Side-chain swaps in a nanobody against a DUF7734 protein

The target is a DUF7734 domain-containing protein from Cyanobacteriota, and the sequence used may be a single domain of it. The site combines strands bearing hydrophobic and acidic side chains with proline-rich loops.

Target sequence: MSSEPPADLLRQLEELSRQRPDRVLRLCGRIDAEPLELLIFRGFSCSTTHPTAFDPDQSVLPAGASLESAALLRGPLNPADEESLTGPLAPAAFLEPGAWQ

Starting nanobody (VHH): QVQLVESGGGLVQAGDSLRLSCAASGRYDTILALGWFRQAPGKERERVASIGVKNGRTDYADSVKGRFTISRDNAKRTLYLQMNTLKPEDTAVYYCAAKDILFRSYWGQGTQVTVSS

The predicted pose of the binder on its target:
């Protein structure tokens, strides 16, 4: 039963991301009808689509977010040459440390 | 790897408009999010407006909604803040800020805006 609030899921994923500093997790979801993207890297998250409460020095989860899928990429990201490693999968699949290989 | 330089500040009267610019140099293609912040004497720095790089979505602090507009020109690598109907409480040093793909933070040196009544 997957009933965890998105903020709790995000916090756990950030902790796992801290342990794999050569990985970026891209989360996709929605706020209302609008597509949402979050990136998780080295223990922090940032939305590229919803700059609500943007703070360059802190993680901020946009209010009302639902997370639908996640993909693991080689970090740091290179926008000209993104390397997908695993996924897309349900975000909870990445609560397993082995998924970050 | 990103340098930000603000300009356009000055002394104006209440009700006036100003347009701030933030010129970005370096690895602009690595920026995830951009925003304007301000800090008045004796107060904590606060977010004024922000823009998402991927979809252009904007967000504003309640105190400036309807009066300020954030925009950007990617060809010129410049972020703007159009400030209309300025009030004395808008007096502050205004900073441009960015977060890059390595999640590093960049801040400009700031530009002073002073609004007299």
């Amino acid at each position: 039963m997957s009933s965890e609030p998105p903020a709790d899921l995000l916090r756990q994923l950030e902790e796992l991301s801290r342990q794999r500093p050569d990985r970026v997790l891209r989360l996709c979801g929605r706020i209302d009808a609008e597509p949402l993207e979050l990136l998780i890297f080295r223990g922090f998250s940032c939305s590229t689509t919803h700059p609500t409460a943007f703070d360059p020095d802190q993680s901020v989860l946009p209010a009302g977010a639902s997370l639908e899928s996640a993909a693991l990429l080689r970090g740091p990201l290179n926008p000209a040459d993104e390397e997908s490693l695993t996924g897309p999968l349900a975000p909870a699949a990445f609560l397993e440390p082995g998924a970050w290989q | 790897q990103v340098q930000l330089v603000e300009s356009g500040g000055g002394l104006v009267q209440a009700g006036d408009s100003l347009r701030l610019s933030c010129a970005a140099s370096g690895r602009y293609d690595t920026i995830l999010a951009l925003g304007w912040f301000r800090q008045a004497p004796g107060k904590e720095r606060e977010r004024v407006a922000s823009i998402g790089v991927k979809n252009g979505r904007t967000d504003y602090a309640d105190s400036v909604k309807g009066r300020f507009t954030i925009s950007r020109d990617n060809a010129k690598r410049t972020l703007y803040l159009q400030m209309n109907t300025l009030k004395p409480e808008d007096t502050a040093v205004y900073y441009c800020a960015a977060k890059d793909i390595l999640f590093r933070s960049y801040w400009g040196q700031g530009t002073q805006v002073t609004v007299s009544s």

Numbering is sequential along each chain and follows no antibody scheme. All structures and binding effects here are computed, not measured.

At the start, the binder's CDR3 covers a hydrophobic patch around target F41, its CDR2 reaches target E34, E37 and the T48 to T52 loop, and its A33, F37 and K99 surround target F54. Each design applies swaps to the best binder so far, called the working design.

Design 1. Consider R57T, D59T and F103L. Relative to the start, predicted affinity is sharply lowered, and the binder has no reliable placement. Binder R57 had paired with target E34, D59 lay against target T52, and F103 covered target L39, F41 and F44 to C46. Losing a charge and a broad ring could each matter.

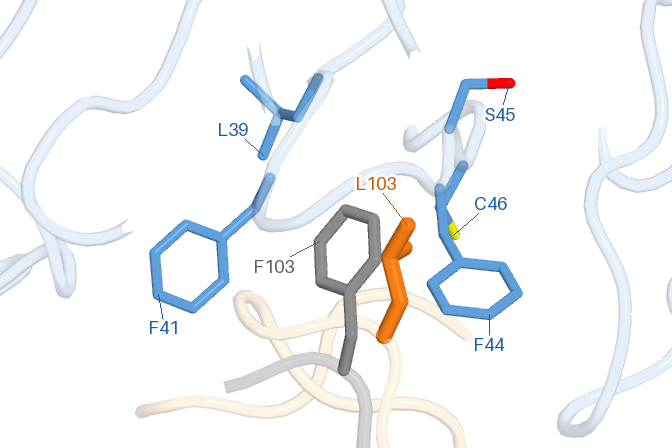
F103L overlaid on the earlier pose, with the old side chain gray, the new one orange and target L39, F41, F44, S45 and C46 blue. These views use one predicted model apiece and draw its polar contacts as dashes; a bond that most other predictions lack is treated as absent in the text.

Design 2. The predicted effect of S50V, K54W and L102I on affinity is strongly detrimental. No dependable complex emerges. Valine lacks the hydroxyl of binder S50, which had hydrogen-bonded to the target P51 backbone, and tryptophan cannot keep the salt bridge to target E37. Isoleucine changes the branching beside target F41 and P76.

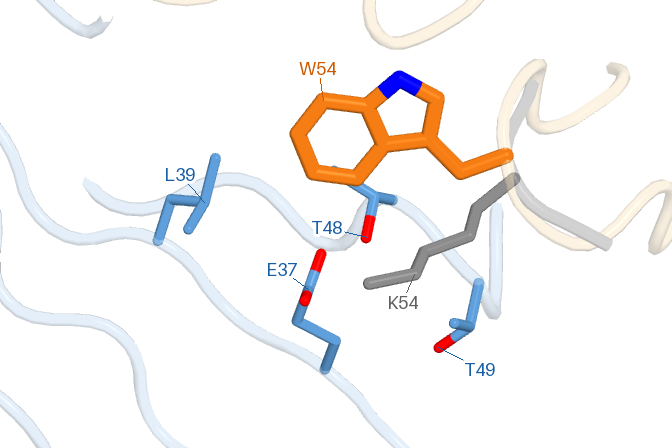
K54W overlaid on the earlier pose, near target E37, L39, T48 and T49.

Design 3. With V53I and K54R in place, modelled binding falls steeply. Binder V53 had only grazed target T48, while K54 met target E37 and T48. Arginine keeps the charge, so added bulk may be the trouble, but the pose is too uncertain to tell.

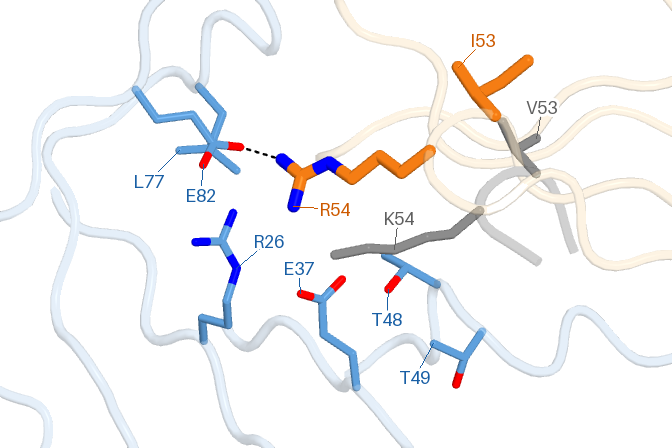
K54R and V53I near target R26, E37, T48 and T49.

Design 4. Consider D59Q and A97I. Expected affinity is greatly lowered, and the docking is unresolved. Glutamine removes a charge beside target T52. Binder A97 had brushed target F54 and P56, where a branched isoleucine may not fit.

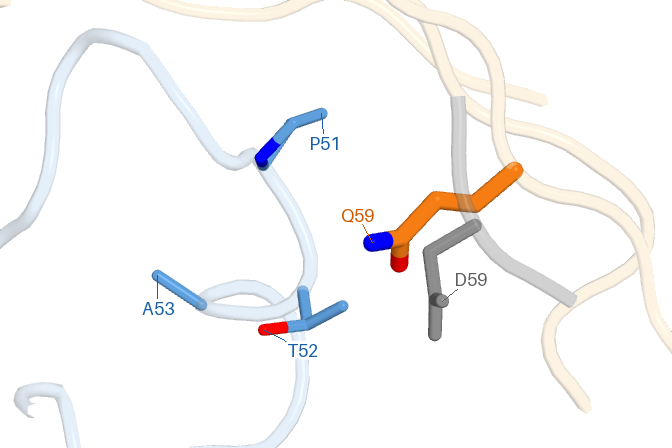
D59Q beside target P51, T52 and A53.

Design 5. The computed effect of K54N and S105F on affinity is severely detrimental, with no trustworthy pose. Asparagine gives up the charge facing target E37. Phenylalanine puts a large ring where binder S105 had hydrogen-bonded to target D57 and the P56 backbone. Either could be responsible.

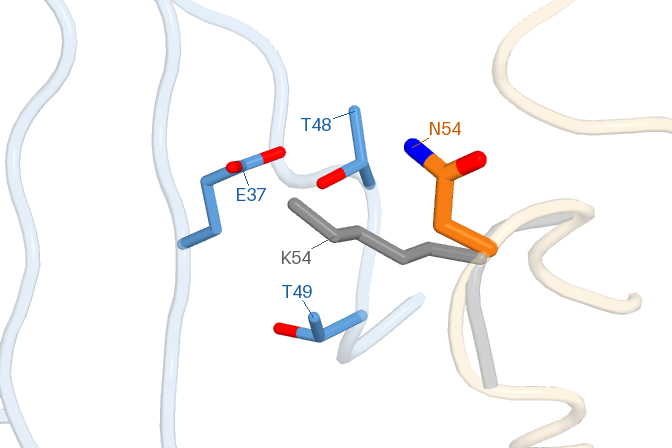
K54N overlaid on the earlier pose, near target E37, T48 and T49.

Design 6. With S50A, D59G and F103N in place, predicted binding falls a long way, and the binder finds no settled position. The first two swaps trim side chains that met target P51 and T52. The third offers a small amide to the patch around target F41, probably a poor substitute for a ring.

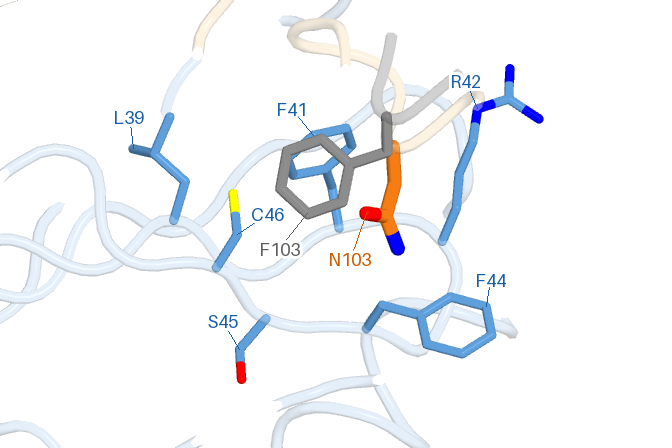
F103N among target L39, F41, F44, S45 and C46.

Design 7. Consider A33S, G52A and L102N. Relative to the start, predicted affinity is greatly raised. Binder G52 had only skimmed the target, whereas alanine's methyl rests against target T49, H50 and P51. Binder N102 keeps leucine's contacts with target F41 and P76 and adds a hydrogen bond to the target L77 backbone. Binder S33 touches target F54 more lightly than alanine did. Elsewhere, binder T30 gains target P79 and binder S50 lets go of target P51. Filling a small gap at position 52 is a plausible contributor, though no swap is isolated. All three carry forward as the working design.

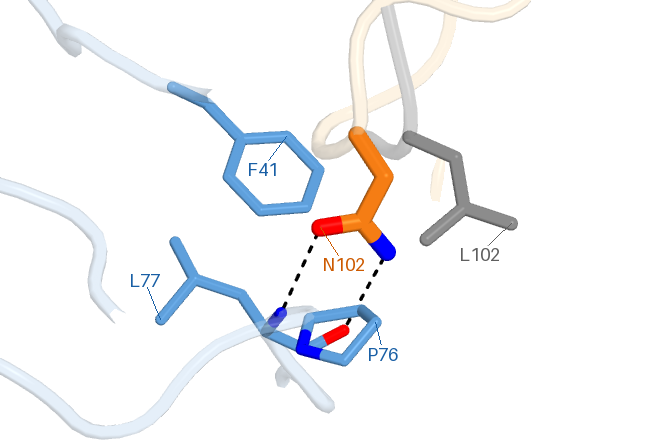
L102N beside target F41, P76 and L77.

Design 8. The expected effect of L32E and F103Y on affinity is heavily detrimental, leaving no credible pose. Glutamate brings charge to a leucine's contact with target T48, and tyrosine adds a hydroxyl at the patch around target F41. Burying either group without a partner could be costly.

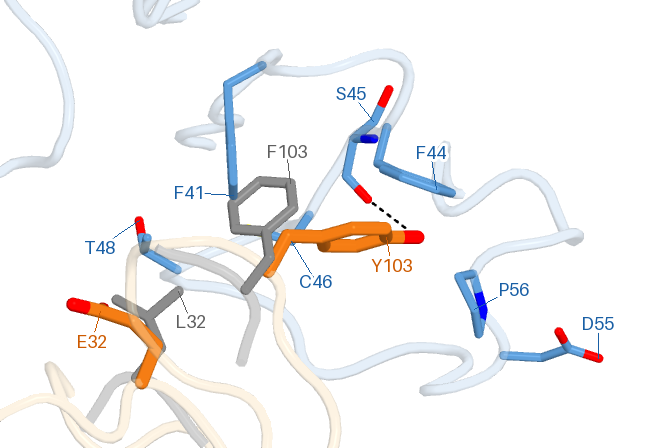
F103Y and L32E near target F41, F44, C46, T48 and D55.

Design 9. With K99I and S105M in place, modelled binding stays about level, so neither is kept. Binder I99 meets target C46 and F54 as lysine did, suggesting that the hydrocarbon matters more here than the charge. Binder M105 makes fuller contact with target F54, while binder R57 and D59 lose target P51.

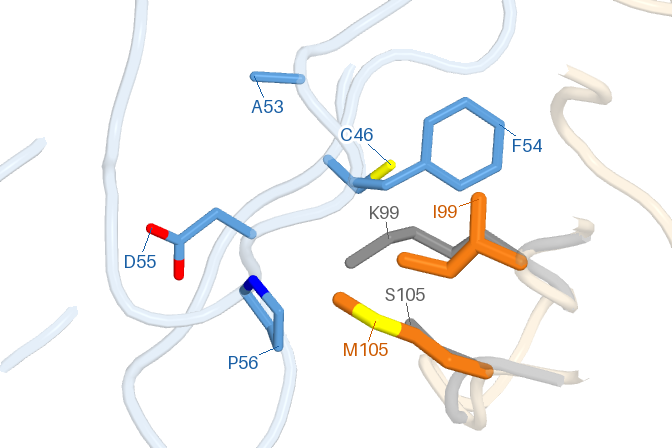
K99I and S105M around target C46, A53, F54 and P56.

Design 10. Consider N55M and F103N. Against the working design, computed affinity is much lower, and the placement is unreliable. Binder N55 had hydrogen-bonded to the target T49 backbone, a role methionine's side chain is ill suited to. The ring over target F41 is also lost, as in design 6.

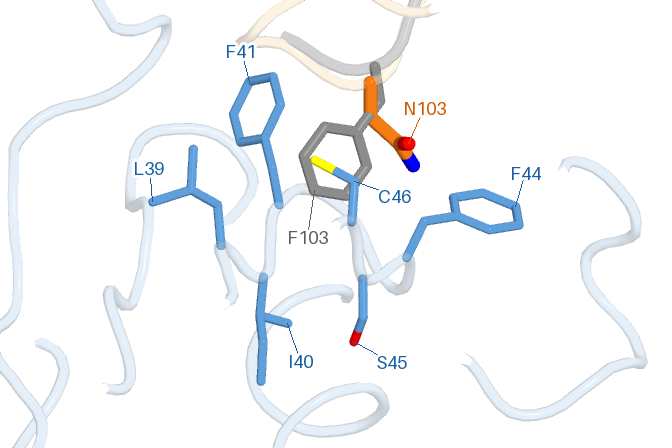
F103N near target L39, I40, F41, F44 and C46.

Design 11. The predicted effect of I101L and S105T on affinity is beneficial, and both join the working design. Binder L101 still lies against target L77 and P79, and T105 still only grazes target F54, so their own contacts do not explain the gain. A subtle shift may: binder S50 regains its hydrogen bond to target P51 and binder K99 trades target C46 for A53, although some other packing is lost.

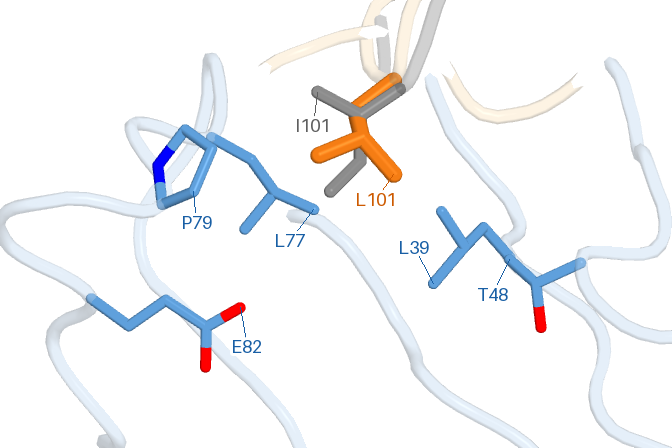
I101L near target L39, T48, L77 and P79.

Design 12. With I31T, V53P and R104E in place, expected binding falls. None of the old residues had a lasting target contact. Now binder P53 presses on target T48, T31 brushes target P79, and E104 stays clear. Binder K54 gains contacts, but binder T30 loses target P79, which may contribute to the drop.

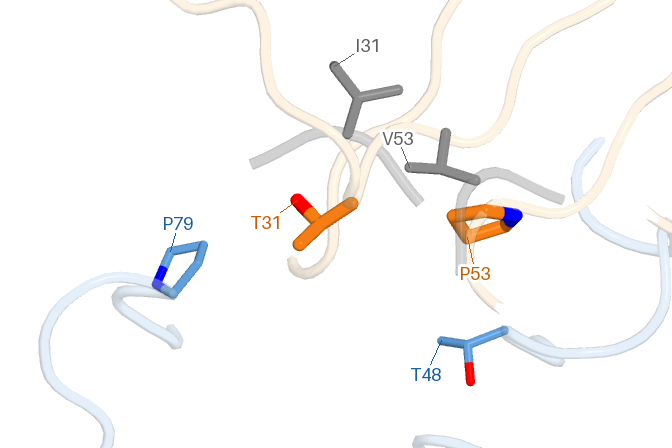
V53P and I31T with target T48 and P79.

Design 13. Consider V53P and G56D. Predicted affinity is neither clearly raised nor lowered, and the working design stands. Neither position holds onto the target before or after, which may explain the tolerance. Binder L32 picks up target C46 and T48, while binder K99 loses its hydrogen bond to target A53.

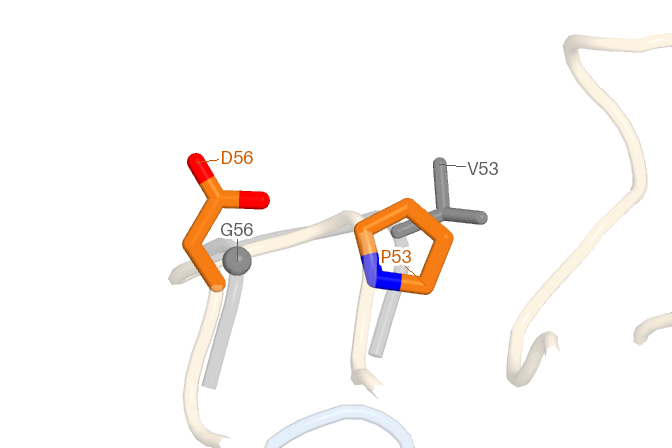
V53P and G56D, with no target residue close enough to draw.

Design 14. The modelled effect of S33P, K54R and R57F on affinity is strongly detrimental, and no convincing complex forms. Phenylalanine cannot keep the salt bridge to target E34, arginine reshapes the partner of target E37, and proline constrains the backbone beside target F54. Their shares cannot be separated.

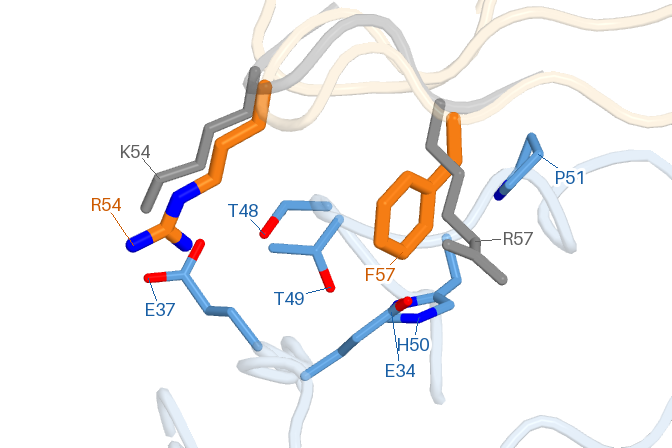
R57F and K54R overlaid on the earlier pose, near target E34, E37, T48 and H50.

Design 15. With S33R, I51V and K54D in place, computed binding falls sharply, and the pose is undetermined. Aspartate would face target E37 with a like charge, and arginine may crowd target F54, where serine had fitted. Binder I51 had made only glancing contact with target P51.

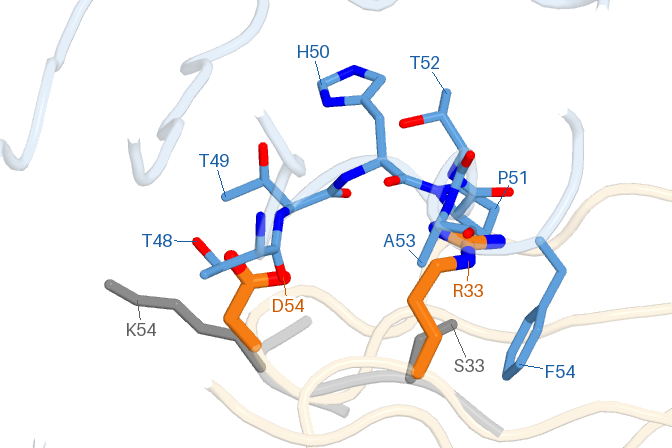
K54D and S33R overlaid on the earlier pose, along target T48 to F54.

Design 16. Consider D29F and V53P. Relative to the working design, predicted affinity is lowered. Binder F29 loses aspartate's faint touch on target P79, which now meets binder Y28 and I31 instead of T30. Binder P53 leans on target T48, and binder S33 and S50 lose contacts with target F54 and P51. As in design 12, the decline may reflect shifted loops.

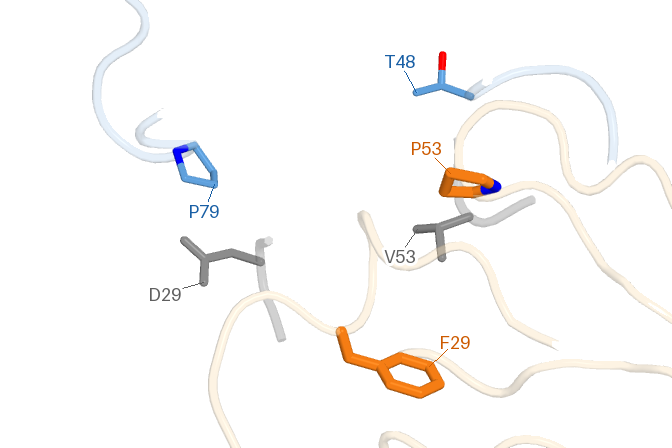
V53P and D29F with target T48 and P79.

Design 17. For V53P and N102G, no appreciable effect on affinity is expected, and neither is kept. Binder P53 stays off the target. Glycine only grazes target F41, giving up asparagine's packing on target P76 and hydrogen bond to target L77. Those contacts may be dispensable, or offset by new ones such as binder L32 against target C46.

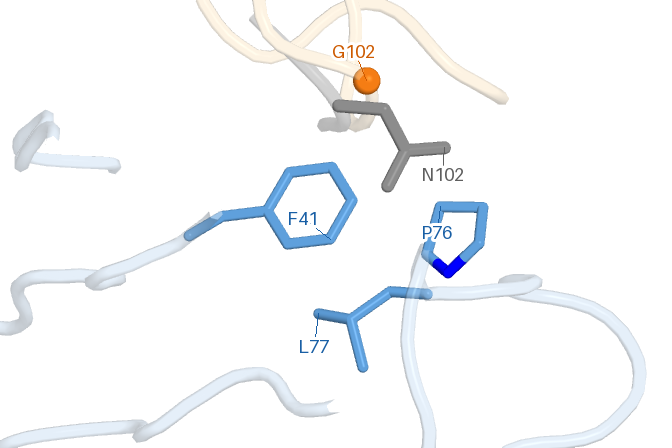
N102G beside target F41, P76 and L77.

The best overall is design 11, carrying A33S, G52A, I101L, L102N and S105T. Its predicted binding is far better than that of the starting nanobody, with moderate confidence in the interface.

Final sequence: QVQLVESGGGLVQAGDSLRLSCAASGRYDTILSLGWFRQAPGKERERVASIAVKNGRTDYADSVKGRFTISRDNAKRTLYLQMNTLKPEDTAVYYCAAKDLNFRTYWGQGTQVTVSS

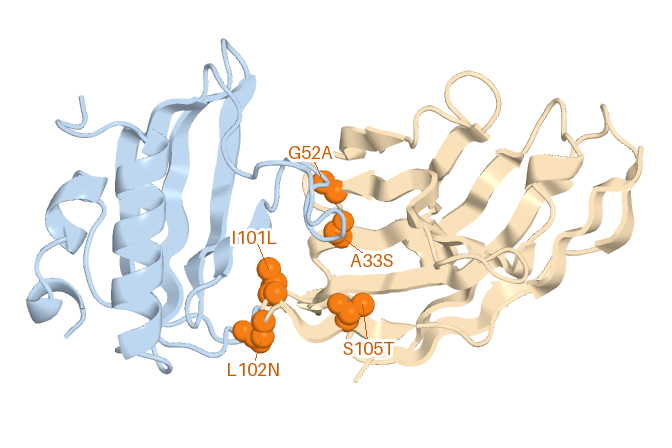
The final complex, with the target pale blue, the binder pale orange and the changed side chains as orange spheres.

For this target, the predictions favor phenylalanine at binder position 103, covering the hydrophobic strands, with binder K54 and R57 opposite target E37 and E34. Every design altering one of these fares far worse, even with tyrosine at 103 or arginine at 54, though always alongside other swaps. Along the target T49 to P51 loop, they favor a small alanine at binder position 52 and backbone hydrogen bonds from binder S50 and N55.

They also favor enclosing target F54 with the binder's small S33 and A97, aromatic F37 and long-chained R47 and K99, with R47 pairing with target D55. Binder L101 supplies hydrophobic contact to target L77 and P79, joined at P79 by binder T30. Binder positions 56, 99, 102 and 105 accept some variation. The changes to avoid, on this combined evidence, are smaller or more polar side chains at 103, disturbing the CDR2 salt bridges, replacing binder D59, and adding bulk at binder positions 33 and 97.